# Design review of a minibinder against a DUF7678 protein

The target is a DUF7678 domain-containing protein.

Target sequence: MWHEGTIGVPNDNGKYTVVHYWVKAYDEGSQYGIEGGRISKLTLKVEGKVIYNYDRGEDVPPQNEAAEMALAILMHEYN

Starting binder: QGGLSEELRAEIRRAIRRHRRFRRRLRRLLRRMIRKIRERLGGSAEGRAAIREVRRQFYRLMIRAGLSLVRYLRRRAAAAAQ

All structures and binding effects here come from computation, not measurement.

Step 1. My guess is that the binder replacements F22L, R64P and L69R together weaken predicted binding. Beforehand, F22 in the binder's first helix rests on target A72, I73 and H76, while R64 in the second forms a salt bridge with target E77 and L69 grazes target H76. The variant cannot be placed reliably. Proline may disrupt the second helix, and leucine may cover less of the target than the ring does.

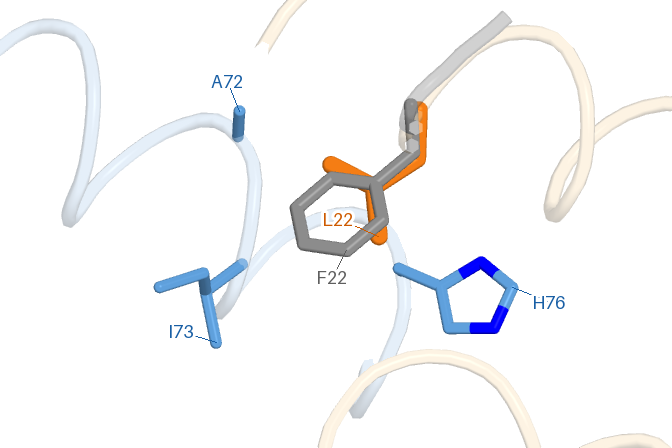
F22L beside target A72, I73 and H76, with the old side chain gray, the new one orange and target residues blue. The close-ups each come from a single predicted structure, whose polar contacts are dashed; the text counts only contacts that most of the models share.

Step 2. Scoring F22V, L29P and F58M suggests far poorer predicted binding to the target. All three alter hydrophobic contacts: besides the F22 patch, L29 meets target M69, and F58 meets target P10 and M69. No trustworthy complex emerges, plausibly because valine is too short and proline breaks the first helix.

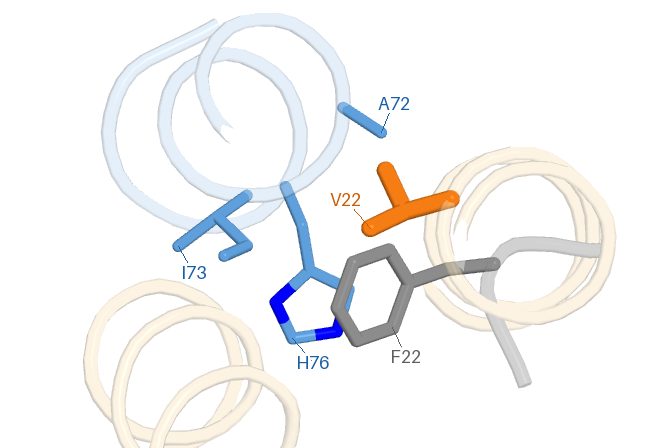
F22V overlaid on the earlier pose, with target A72, I73 and H76.

Step 3. For the M33D, Q57Y and R64Y variant, we'd expect weaker binding than for the best design so far, still the starting binder. M33 lies against target P10, N11, D12 and M69, and Q57 against target P10 and Y16. The new contacts are uncertain, but aspartate would put a negative charge between nonpolar side chains and close to target D12.

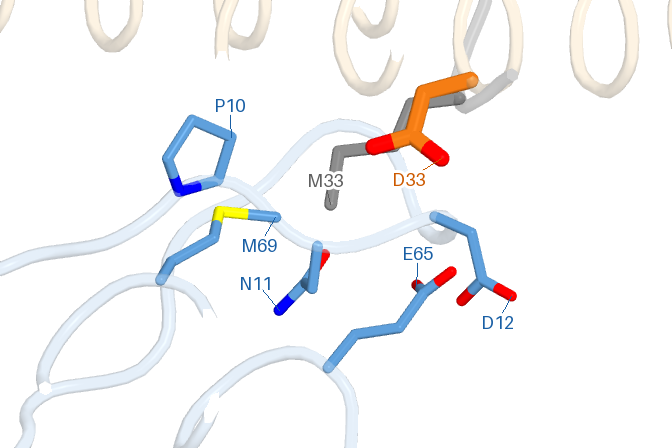
M33D overlaid on the earlier pose, with target P10, N11, D12, E65 and M69.

Step 4. Introduced into this binder, R21K, R25K and Y72K are a predicted improvement, and all are carried forward. Position 21 has no steady contact before or after. K25 settles onto target A72, which arginine only brushes. K72, in the second helix, hydrogen-bonds to the target H76 backbone and leans on target E77, whereas tyrosine has no lasting partner. Lysine plausibly suits that acidic neighbor, though its contribution is not isolated.

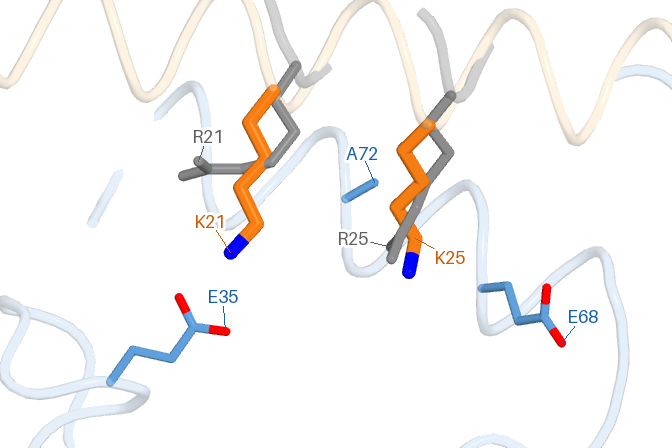
R25K and R21K with target E35, E68 and A72.

Step 5. My guess is that L29N, M33V and Q57M greatly weaken modelled binding. L29 now lies across target E68 and M69, and M33 links target M69 to the stretch from P10 to D12. The variant has no dependable placement. Polar asparagine and short, branched valine could both thin this packing, and neither favors a helix.

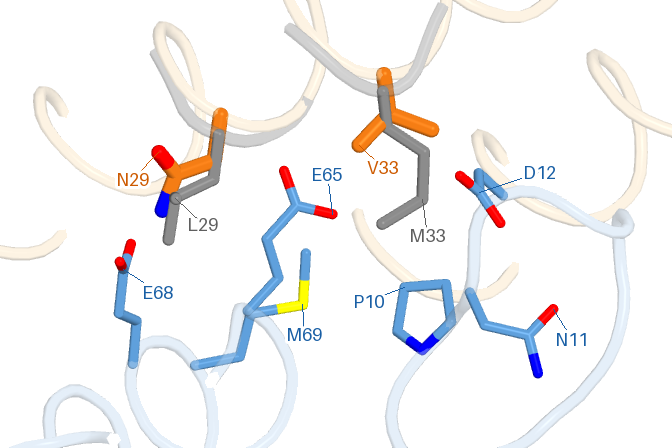
M33V and L29N overlaid on the earlier pose, with target P10, N11, D12, E65, E68 and M69.

Step 6. Scoring L29P, E53N and V54N suggests much poorer computed binding. In the second helix, E53 touches target G14 and V54 touches target P10, but where their replacements sit is unresolved. Proline again threatens the first helix where it meets target M69, and asparagine takes a nonpolar partner away from target P10.

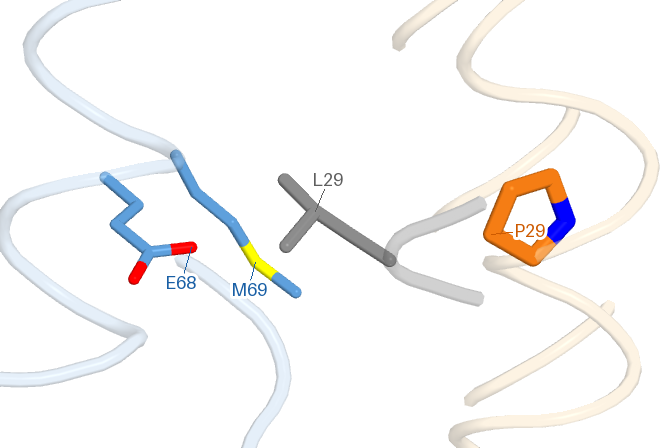
L29P overlaid on the earlier pose, with target E68 and M69.

Step 7. For the K25L, I37W and L69K variant, we'd expect binding far below that of the best design so far. K25 contacts target A72, I37 contacts the target loop at D12, and L69 skims target H76. Tryptophan may crowd that loop, but without a reliable complex the cause stays open.

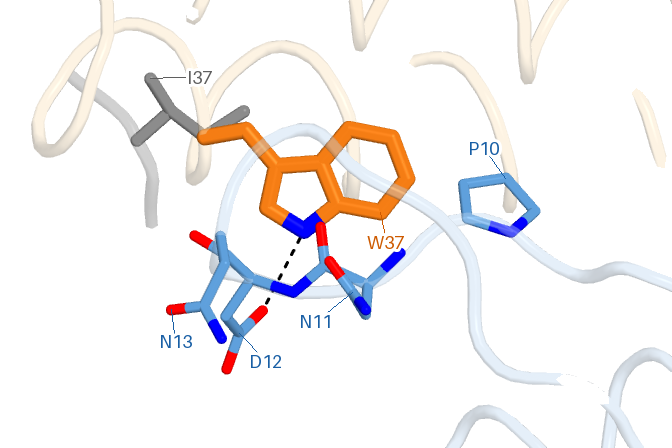
I37W with target P10, N11, D12 and N13.

Step 8. Introduced together, K25R, M33L and A50Q are a large predicted setback. The variant finds no convincing position on the target. Because K25R restores a starting residue, suspicion falls more on the others. Branched leucine may fit poorly between target P10 and M69, and glutamine may not suit the spot where A50 grazes target G14.

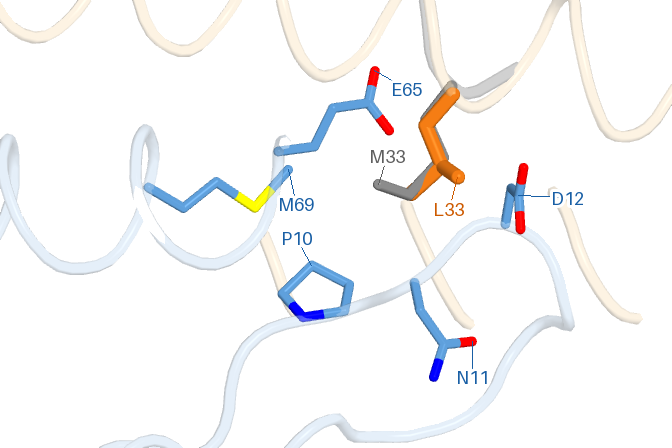
M33L overlaid on the earlier pose, with target P10, N11, D12, E65 and M69.

Step 9. My guess is that R64Q strengthens predicted binding, and it is kept. The salt bridge to target E77 disappears, and Q64 makes no steady contact. Hydrogen bonds appear elsewhere, from binder Q57 to the target G14 backbone, R60 to target Y16, and S68 to target E77. The shorter side chain may let the second helix seat better, outweighing the lost charge pair.

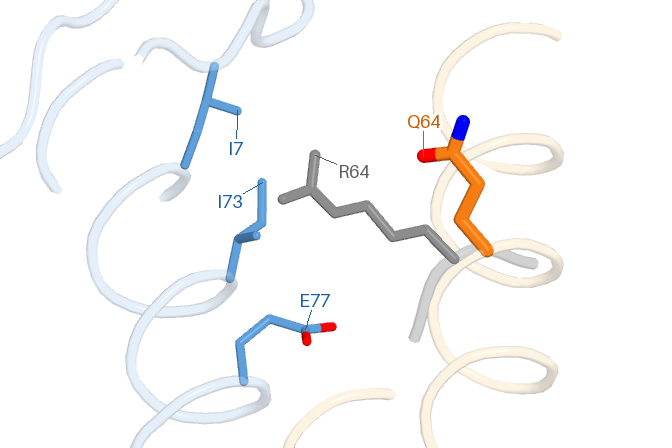
R64Q with target I7, I73 and E77.

Step 10. Scoring L29Y, M33N and E53L suggests a steep drop in predicted binding. The old residues cover target E68 and M69 and the region from P10 to G14, and the new ones cannot be located with confidence. Tyrosine may be too bulky at 29, and asparagine too short and polar at 33.

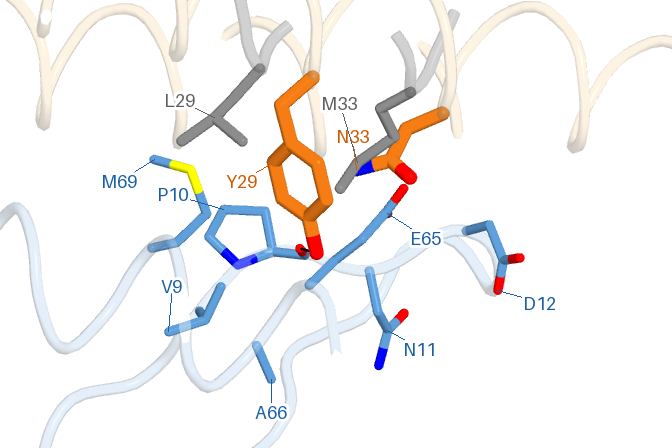
M33N and L29Y with target V9, P10, N11, D12, E65, A66 and M69.

Step 11. For the L26M, M33F and A77L variant, we'd expect stronger binding, making it the best design so far. M26 reaches target M69, where leucine has no steady contact. F33 keeps methionine's partners and adds target E65, while binder position 77 stays out of contact. Binder K36 stops packing against target E65, and R60 loses its bond to target Y16. Fuller burial of target M69 may explain the net gain, but no single replacement can be credited.

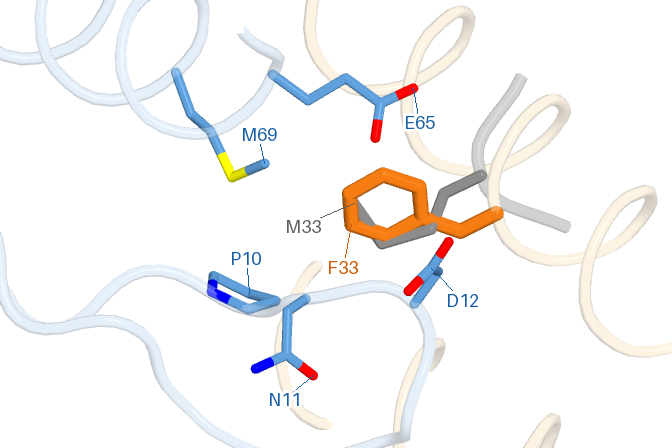
M33F with target P10, N11, D12, E65 and M69.

Step 12. Introduced alone, L61I is a neutral change for predicted binding, so L61 stays. Leucine at this point touches only target P10, and isoleucine touches both P10 and I73. Either isomer seems to serve this nonpolar patch, and the added contact brings no clear benefit.

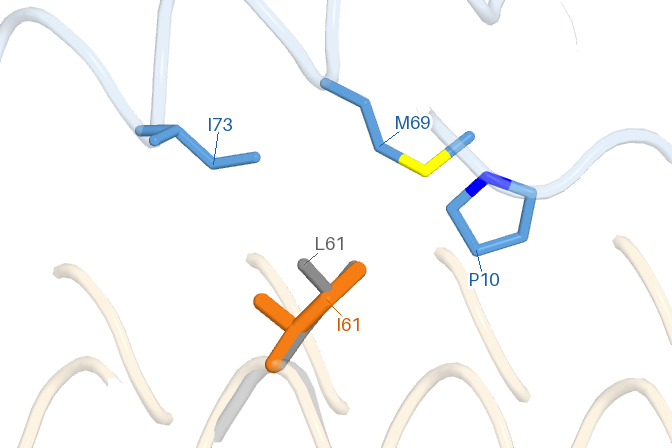
L61I with target P10, M69 and I73.

Step 13. My guess is that R32K leaves modelled binding about unchanged, and it is not kept. Arginine forms salt bridges with target E65 and E68, whereas lysine holds only E65. Binder R18 meanwhile pairs with target E35, which may offset the loss.

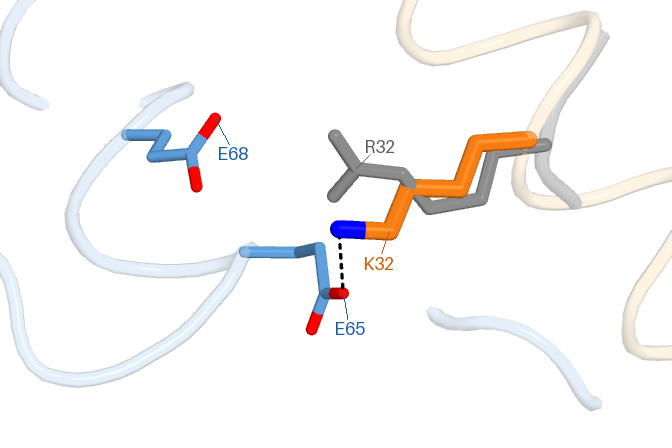
R32K with target E65 and E68.

Step 14. Scoring F33M, E53Q and F58V suggests essentially unchanged predicted binding, and none is adopted. M33 keeps target P10, N11 and M69 but gives up D12 and E65. V58 keeps target P10 but loses M69, Q53 still meets target G14, and binder L61 picks up target I73. The hydrophobic cluster appears to tolerate some repacking, so a ring at 33 looks dispensable in this combination.

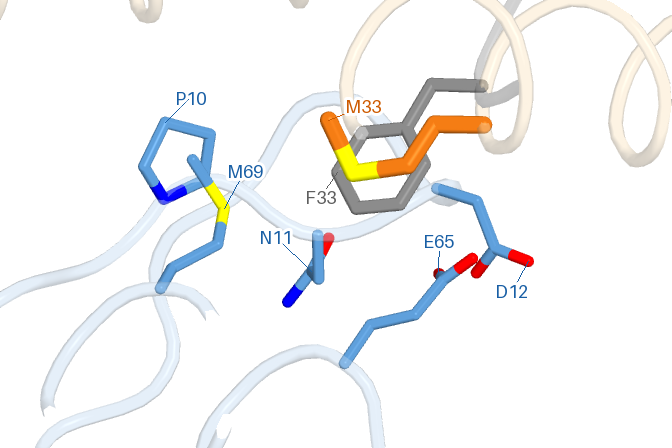
F33M with target P10, N11, D12, E65 and M69.

Step 15. For the R17Q, F33W and K36R variant, we'd expect weaker binding than for the best design so far. Position 17 stays off the interface. W33 gains a hydrogen bond to target E65 but leaves D12, while R36 forms salt bridges with both. Binder R40 loses its hydrogen bond to the target D12 backbone. The larger side chains may disturb the fit against that loop, costing more than the new polar contacts return.

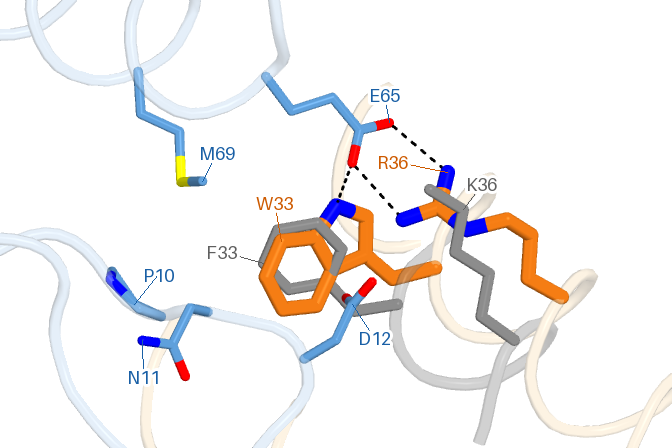
F33W and K36R with target P10, N11, D12, E65 and M69.

Step 16. Introduced into this binder, A50L is an improvement for predicted binding and is carried forward. Alanine has no lasting contact here, but leucine extends from the second helix to target N13. Binder R40 also gains a salt bridge with target D12, so the two helices may now hold this loop more snugly.

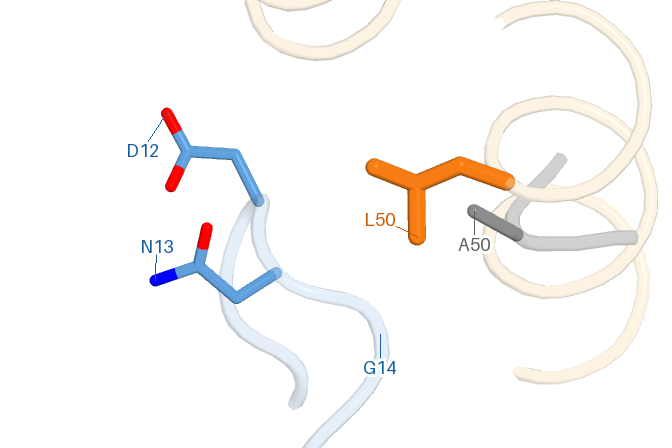
A50L with target D12, N13 and G14.

Step 17. My guess is that R18L, K25V and R32K sharply weaken predicted binding. Beforehand, R18 rests on target N79, K25 pairs with target E68, and R32 pairs with target E65 and E68. No reliable arrangement is found for the variant. R32K alone is neutral in step 13, which points to the other replacements or to the combination, since target E68 could lose both its positive partners.

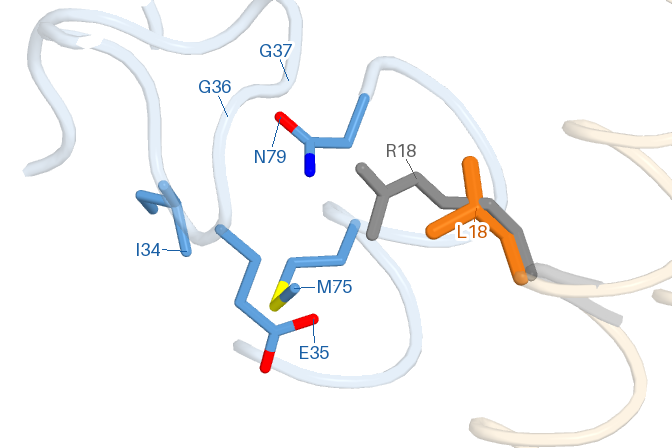
R18L overlaid on the earlier pose, with target I34, E35, G36, G37, M75 and N79.

Step 18. Scoring R32M, I37P and L69Y suggests far poorer computed binding. I37 and L69 only brush target D12 and H76, respectively, and the variant's contacts are undetermined. Methionine cannot reproduce the R32 salt bridges, and proline may distort the first helix near the target loop.

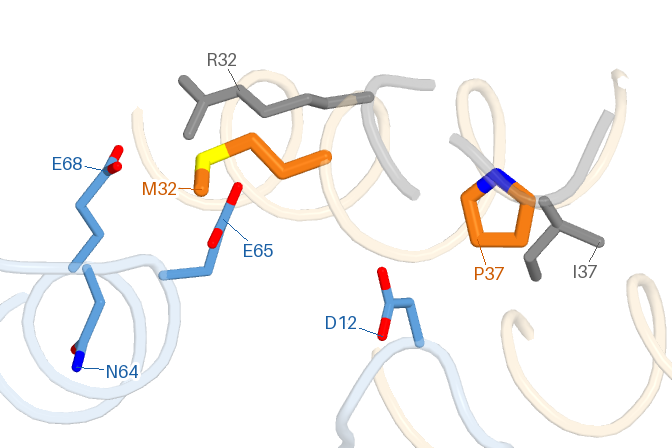
R32M and I37P overlaid on the earlier pose, with target D12, N64, E65 and E68.

The best design overall comes from step 16 and carries R21K, R25K, L26M, M33F, A50L, R64Q, Y72K and A77L. It is predicted to bind far better than the starting binder, with a confidently modelled interface.

Final binder: QGGLSEELRAEIRRAIRRHRKFRRKMRRLLRRFIRKIRERLGGSAEGRALIREVRRQFYRLMIQAGLSLVRKLRRRLAAAAQ

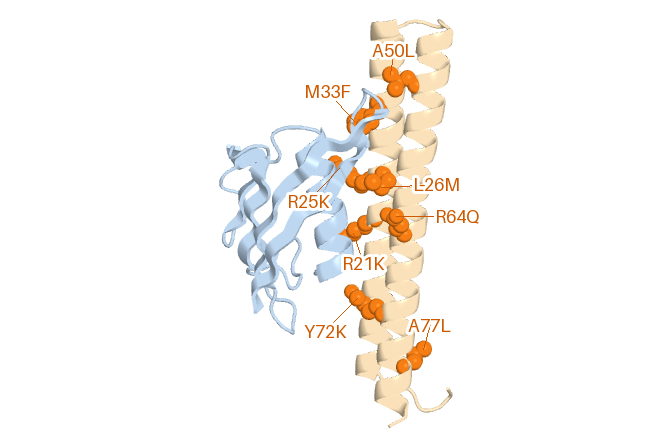
The whole final complex, with the target pale blue, the binder pale orange and side chains that differ from the start as orange spheres.

The predictions favor a hydrophobic center on this target. Binder M26, L29, F33 and F58 surround target M69, F58 and L61 cover target P10, and F22 lies on target A72, I73 and H76. Position 33 does best with phenylalanine or methionine, although the alternatives appear only alongside other replacements. Position 61 accepts leucine or isoleucine, and leucine at 50 usefully extends the packing to target N13.

Around that center, they favor positive side chains facing target acids: K25, R32 and K36 at target E65 and E68, R40 at target D12, and K21 at target E35. Hydrogen bonds complete the rim, from binder H19 to target H76, Q57 to target G14, and S68 and K72 to target E77. Charge pairing is not always preferred, since glutamine outperforms arginine at binder position 64.

On the evidence of combined replacements, the predictions disfavor proline in either helix, smaller residues at binder position 22, short polar residues at 29 or 33, tryptophan beside the target D12 loop, and removing the positive charges that face target E65 and E68.